# Designing a minibinder for a Niabella surface protein

Our target is a LIC11966 family surface protein from Niabella.

Target sequence: MRKFFFFLMSTLVFISCGSNQQQAVEYNNQLVKIQQEVAQEAQKFGQLTQTSDSAQAYRTLADLTTYVNDETNKATAVQFKGDDFGMKAALLDGFRFFKKVLNEDFKKLLELRFTHTPPADATQQLQQILTNIQKEGQDIDKKFIDAQQQFAKKYKIQLRQL

Starting binder: MDEKEKEIFETLLDAAERLQKIIDAMQKVAKKKDGGDTADRNDATLMRLTLLQIAMELSIMIKEAKEKK

Computed backbone of the complex, before any changes:
């Protein structure tokens, strides 16, 4: 009788460990997939704005902004029952930064592109936009990277690299 | 355009081209499936690199239009 009890408890432990790792992999990959979908849609915007039509470029920027809002809601809805070390929060911070860049920097880039009389400091404004995107994004990038590494360590996941 | 501005802009252009290659490679890996203990590595850097690549491409178009005048 006591040996049956001991064997049953051991079986439950193994089932629990496998389920937690599989759920952690699925959670990570759902967040990563959403991030990649945003990047792919943004690349589509980059290609479409090569047209000479100002009205189309601004419509495409508005469409991208709507898409990013929808993907932010999709990411917010992704749930994980364990500690994710702030990985989802860092992704959502990244989406907030992405939307700020669309609203401020990309609008400015389109304005500069379609103006007939570019300001004398247009090159400095372009450089400032690039510097701001790099500088403001680095801390957000680090937060996601650190959270994902802690998450992978906790749930014994190997992160696939390119 | 002075020589310093040209050097800075060409450096940013080269960085944007390298970033695009990284983004493309990361997207191809994410489409593959691995075993149950392997997850896709993707970091917030992908979003920043994508924004930088787009901003740089638009910057090149703006600079070319300005120089055409």
């Amino acid at each position: 009788m006591r040996k049956f009890f001991f064997f049953l408890m051991s079986t439950l432990v193994f089932i629990s460990c496998g389920s937690n790792q599989q759920q952690a992999v699925e959670y990570n990959n759902q967040l990563v997939k959403i991030q990649q979908e945003v990047a792919q849609e943004a690349q589509k915007f980059g290609q479409l704005t090569q047209t000479s039509d100002s009205a189309q470029a601004y419509r495409t920027l508005a469409d991208l902004t709507t898409y990013v809002n929808d993907e932010t809601n999709k990411a917010t809805a992704v749930q994980f029952k364990g500690d994710d070390f702030g990985m989802k929060a860092a992704l959502l911070d990244g989406f907030r930064f992405f939307k700020k860049v669309l609203n401020e920097d990309f609008k400015k880039l389109l304005e500069l592109r379609f103006t007939h009389t570019p300001p004398a400091d247009a090159t400095q404004q372009l450089q400032q936009i690039l510097t701001n995107i790099q500088k403001e994004g680095q801390d957000i990038d680090k937060k996601f990277i650190d959270a994902q590494q802690q998450f992978a360590k906790k749930y014994k996941i190997q992160l696939r690299q390119l | 355009m002075d020589e310093k501005e040209k050097e800075i802009f060409e450096t940013l252009l080269d960085a944007a081209e390298r970033l695009q290659k990284i983004i493309d490679a990361m997207q191809k890996v994410a489409k593959k499936k691995d075993g149950g203990d392997t997850a896709d590595r993707n970091d917030a850097t992908l979003m920043r690199l994508t924004l930088l690549q787009i901003a740089m491409e638009l910057s090149i178009m703006i600079k070319e239009a300005k120089e055409k005048k």

Every structure and every effect on binding here comes from computation, not from experiment.

## Round 1

Tyrosine in place of Ile23 and lysine in place of Arg41 may leave our binder, by prediction, about as potent as before. Tyr23 reaches the target's Ala39, Gln40 and Gln43, which isoleucine largely missed, while Lys41 repeats arginine's contacts with target residues Leu159 to Gln161. We keep the starting design.

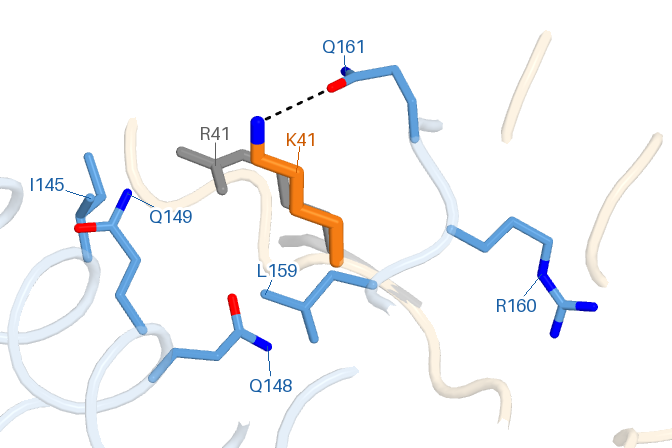
Lysine (orange) in place of Arg41 (gray), with target residues including Leu159, Arg160 and Gln161 in blue. Throughout, dashed lines are the polar contacts of just the one model drawn; a bond that most other predictions lack is treated as absent in the text.

## Round 2

Now the change is glutamine in place of Thr45 and asparagine in place of Leu52, and the predicted verdict is destabilizing for binding. Thr45 hydrogen-bonds to the target's Asp141, and Leu52 rests against its Leu130 and Ile133. The variant cannot be placed reliably, but a polar amide plausibly suits that greasy patch poorly.

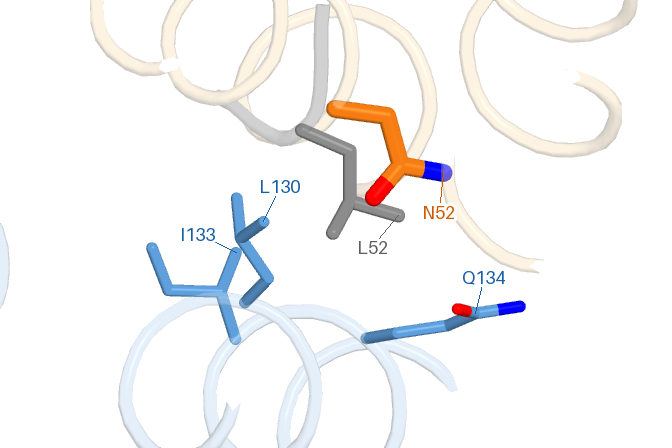
Asparagine in place of Leu52, with the target's Leu130, Ile133 and Gln134.

## Round 3

Aspartate in place of Glu5 and glycine in place of Asp43 yield a much tighter predicted binder. Position 5 only grazes the target's Thr123 either way. Asp43 held a charge against the target's hydrophobic Phe144 and Ile145, whereas glycine sits lightly by its Val32 and Gln35. Shedding that charge may be the gain, though the mutations come together. This becomes the running best.

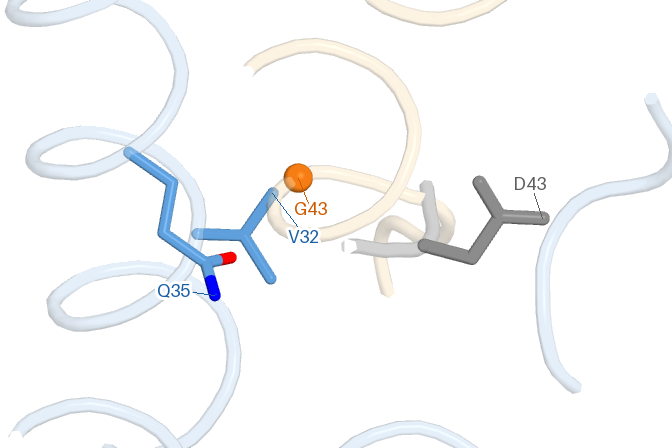
Glycine in place of Asp43 near the target's Val32 and Gln35, with the old binder laid onto the new pose.

## Round 4

Aspartate in place of Leu51 and leucine in place of Lys69 may render the binder far less potent, the prediction says. Leu51 nestles among the target's Phe98, Val101 and Phe106, while Lys69 merely brushes its His116. No dependable complex emerges, and I suspect the cost of burying a carboxylate among those hydrophobic rings.

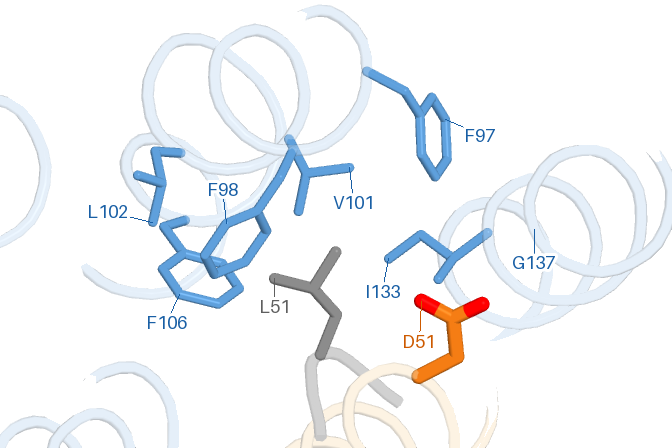
Aspartate in place of Leu51, with target residues including Phe98, Val101 and Phe106.

## Round 5

For leucine in place of Gly43 and methionine in place of Ile62, the computed verdict is strongly destabilizing. Leu43 presses against the target's Val32 and Gln35, perhaps crowding a spot that suits glycine. Met62 keeps the target's Leu112 and Arg113 but loses Leu109 and Leu126, both of which isoleucine reached. Either mutation could be responsible.

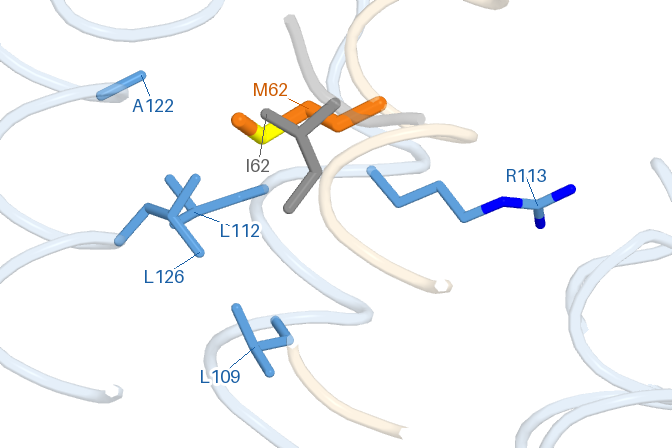
Methionine in place of Ile62, with target residues including Leu109, Leu112, Arg113 and Leu126.

## Round 6

Leucine in place of Arg41 and threonine in place of Arg48 give a looser modelled binder. Leu41 gives up hydrogen bonds to the target's backbone at Leu159 and Arg160. Thr48 still hydrogen-bonds to the target's Asp141, but loses the salt bridge and the contact with Gln138. The binder's Asp40 also loses its salt bridge to Arg160, so the cost may be shared.

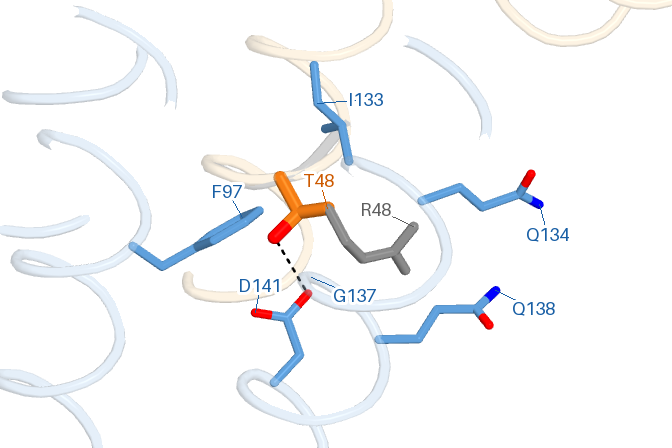
Threonine in place of Arg48, with target residues including Gly137, Gln138 and Asp141.

## Round 7

Histidine in place of Met47 and methionine in place of Leu51 are predicted to make the binder far less potent. His47 keeps the target's Val38, Phe95 and Phe98 but drops Gln35. Met51 trades the target's Val101 and Phe106 for Phe97. My reading is that this aromatic patch is particular about shape, and may dislike histidine's polarity too.

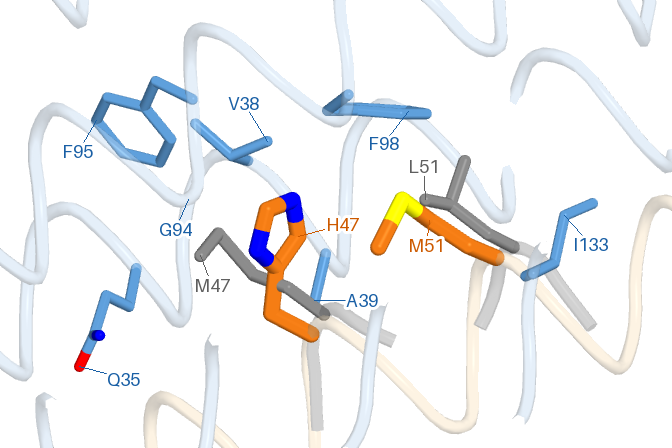
Histidine in place of Met47 and methionine in place of Leu51, with target residues including Val38, Phe95 and Phe98.

## Round 8

Next come aspartate in place of Asn42 and isoleucine in place of Thr50, computed to destabilize binding. Asn42 hardly engages the target, whereas Asp42 lies against its Phe144 and Ile145. Ile50 adds the target's Gln43 to threonine's Ala39 and Ala42. So contacts grow, but we again have a carboxylate beside the hydrophobic pair from round 3, which may explain the loss.

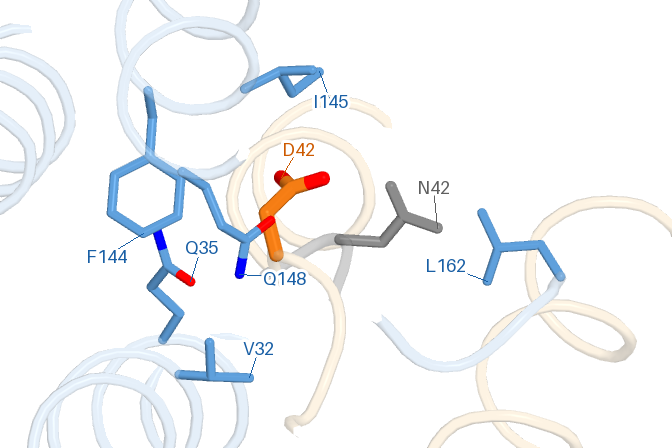
Aspartate in place of Asn42, with target residues including Phe144, Ile145 and Gln148.

## Round 9

Phenylalanine in place of Leu46 and arginine in place of Leu52 yield a far looser predicted binder. Leu46 fits against the target's Gln36 and Ala39, and Leu52 covers its Leu130 and Ile133. With no trustworthy structure, we can only guess that the ring is too large or the charge unwelcome.

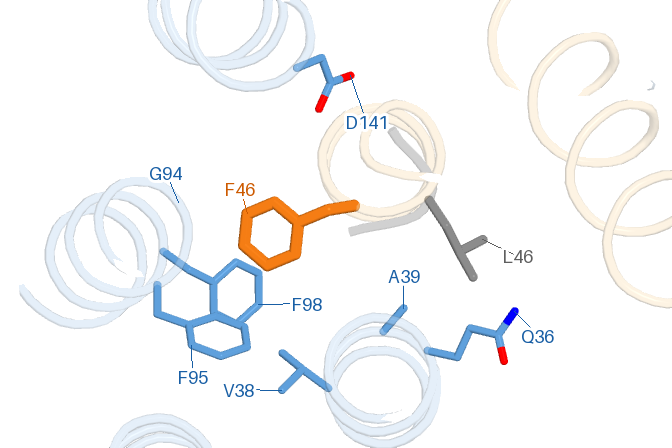
Phenylalanine in place of Leu46, with target residues including Gln36, Val38 and Ala39.

## Round 10

Glutamine in place of Ala39 and asparagine in place of Ala55 may, as modelled, render the binder much less potent. Ala39, in the binder's short strand, touches the target's Asn28 and pairs backbones with its Gln158 and Arg160. Ala55 faces hydrophobic target residues, including Phe106 and Ile133. The variant's placement is uncertain, and either site may lack room for an amide.

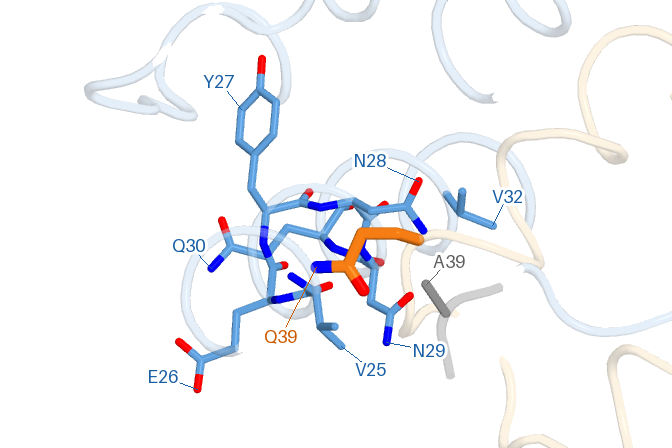
Glutamine in place of Ala39 near the target's Val25, Asn28 and Asn29, with the variant laid onto the earlier design's pose.

## Round 11

Take phenylalanine in place of Ile8 and glutamine in place of Arg41, and the predicted verdict is stabilizing. Ile8 reached only the target's Thr123, but the broad ring also covers Leu126, Gln127 and Leu130. Gln41 stays beside the target's Leu159, bonds backbone to backbone with Arg160, and adds contacts with Gln148 and Gln161. Either could help, and both enter the new running best.

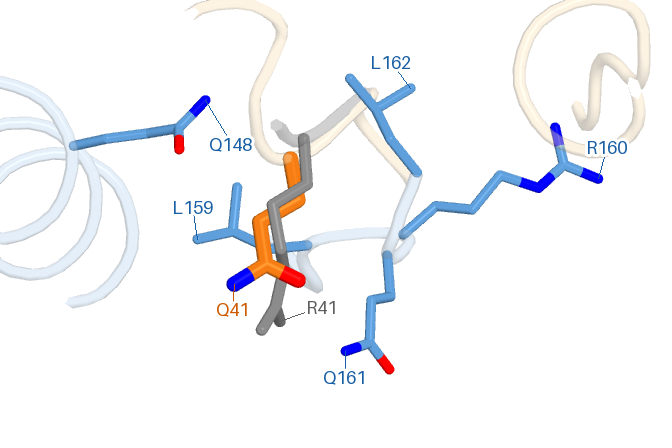
Glutamine in place of Arg41, with the target's Gln148 and Leu159 to Leu162.

## Round 12

Isoleucine in place of Thr50 and glutamate in place of Leu52 produce a far looser computed binder. The binder docks differently, with Ile50 leaving the target's Ala39, Ala42 and Gln43 for Phe97, Phe98 and Ile133. Glu52 finds no lasting partner. Perhaps the binder shifts to keep that charge off leucine's old hydrophobic patch.

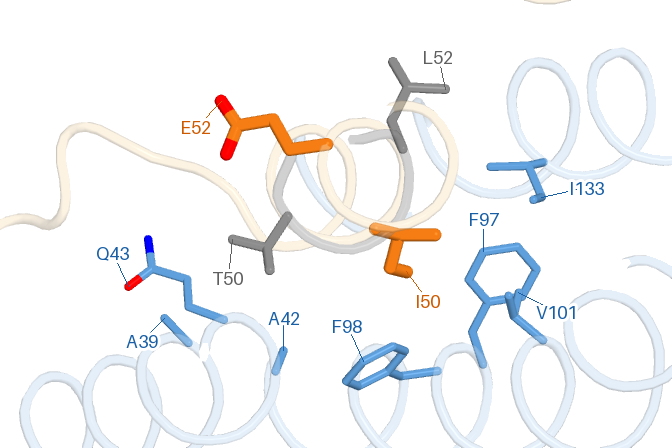
Isoleucine in place of Thr50 and glutamate in place of Leu52, with target residues including Ala39, Phe98 and Ile133.

## Round 13

Tryptophan in place of both Met56 and Lys66 is expected to render the binder far less potent. The original side chains only skim the target, while Trp56 meets its Leu130 and Trp66 its Pro118 and Ala122. The binder's Arg48 loses its hydrogen bond to the target's Gln134, but the contacts don't explain so large a drop.

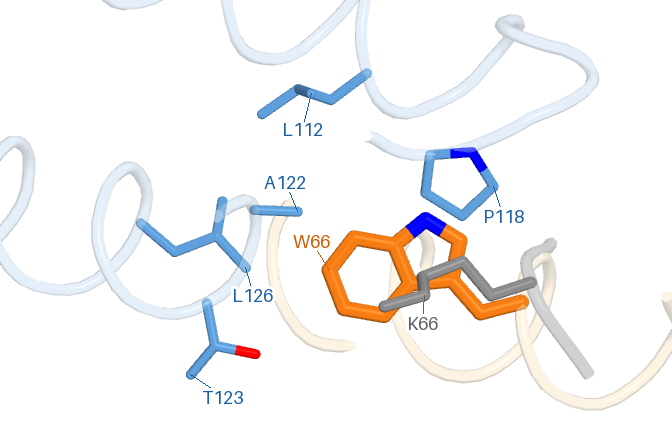
Tryptophan in place of Lys66, with target residues including Pro118, Ala122 and Thr123.

## Round 14

With tyrosine in place of Ile23 and tryptophan in place of Gly36, the modelled verdict is strongly destabilizing. Tyr23 hydrogen-bonds to the target's Gln43, while Trp36 makes only glancing contact around its Gln22 and Val25. Tyr23 appeared in a neutral pair in round 1, so I suspect the binder's loop needs glycine's flexibility, though the background has changed since.

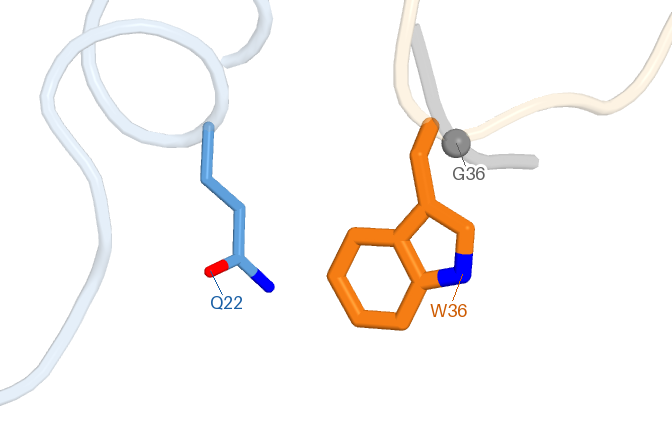
Tryptophan in place of Gly36, with the target's Gln22.

## Round 15

Tyrosine in place of Ala30 and histidine in place of Arg48 yield a binder predicted to roughly equal the running best. Tyr30 adds the target's Val32 to alanine's contact with Gln36. His48 swaps the salt bridge to the target's Asp141 for a hydrogen bond, and bonds to its backbone at Ile133 and Gln134. The salt bridge seems replaceable here, but we adopt neither mutation.

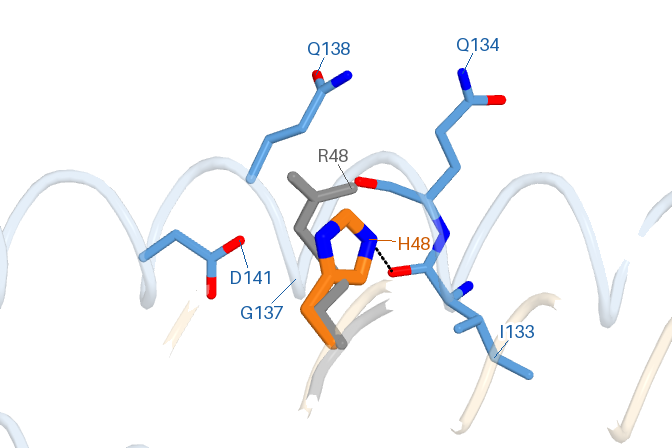
Histidine in place of Arg48, with the target's Ile133, Gln134, Gly137, Gln138 and Asp141.

## Round 16

Glutamine in place of Arg48 and alanine in place of Leu52 may leave the binder far less potent, according to the computation. No credible complex is found. Glutamine cannot form arginine's salt bridge with the target's Asp141, and alanine is probably too short to cover its Leu130 and Ile133. Every replacement of Leu52 has accompanied a loss, though always alongside another mutation.

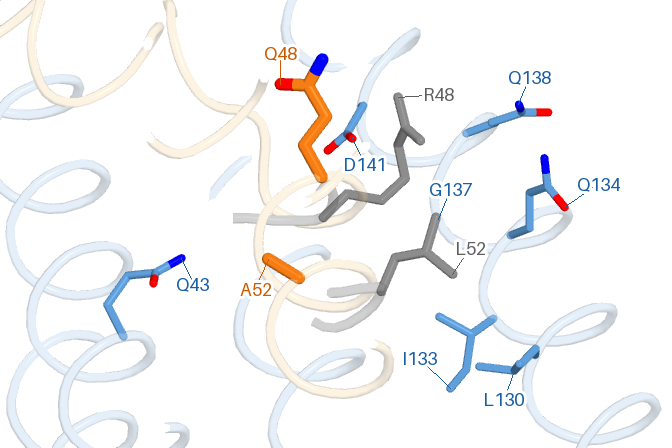
Glutamine in place of Arg48 and alanine in place of Leu52, with target residues including Leu130, Ile133 and Asp141.

## Round 17

For tyrosine in place of Asp37 and alanine in place of Met47, the predicted verdict is strongly destabilizing. Tyr37 keeps the backbone pairing with the target's Gln158 and adds contacts, including Val25 and Ile157. Ala47 largely abandons methionine's hold on the target's Val38, Phe95 and Phe98. That emptied space is the likelier cause.

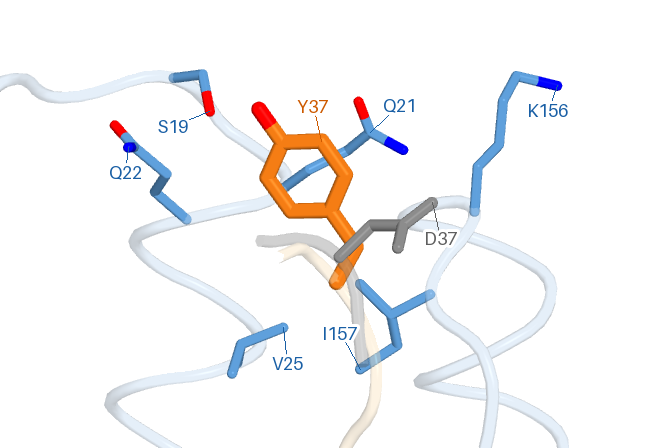
Tyrosine in place of Asp37, with target residues including Gln21, Gln22, Val25 and Ile157.

## What this target wants

The best design overall comes from round 11. It carries Asp5, Phe8, Gln41 and Gly43, and its predicted binding is far better than the start's.

Final binder: MDEKDKEFFETLLDAAERLQKIIDAMQKVAKKKDGGDTADQNGATLMRLTLLQIAMELSIMIKEAKEKK

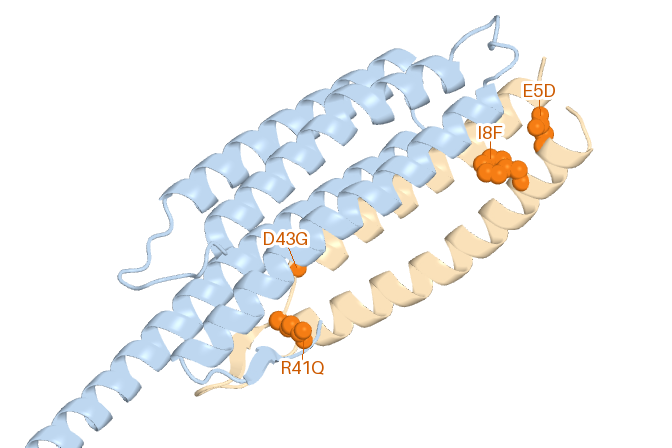
The final complex, target pale blue and binder pale orange, with side chains that differ from the start as orange spheres.

Bearing in mind that every mutation came in a pair, the predictions favor a well-fitted hydrophobic face on the binder's second helix. That means Met47 against the target's Phe95 and Phe98, Leu51 against Phe98, Val101 and Phe106, Leu52 against Leu130 and Ile133, and Ile62 against Leu109 and Leu126. From the first helix, an aromatic ring at binder position 8 extends this cover.

They also favor keeping the binder's short strand paired with the target's Gln158 and Arg160, with a polar residue such as glutamine at binder position 41. Binder position 48 suits arginine, or possibly histidine, reaching the target's Gln134 and Asp141. Binder positions 36, 39, 43 and 55 appear best left small.

What the predictions disfavor is charge or polarity at binder positions 51 and 52, a carboxylate beside the target's Phe144 and Ile145, shrinking the hydrophobic anchors, and adding bulk at the rim simply to touch more of the target.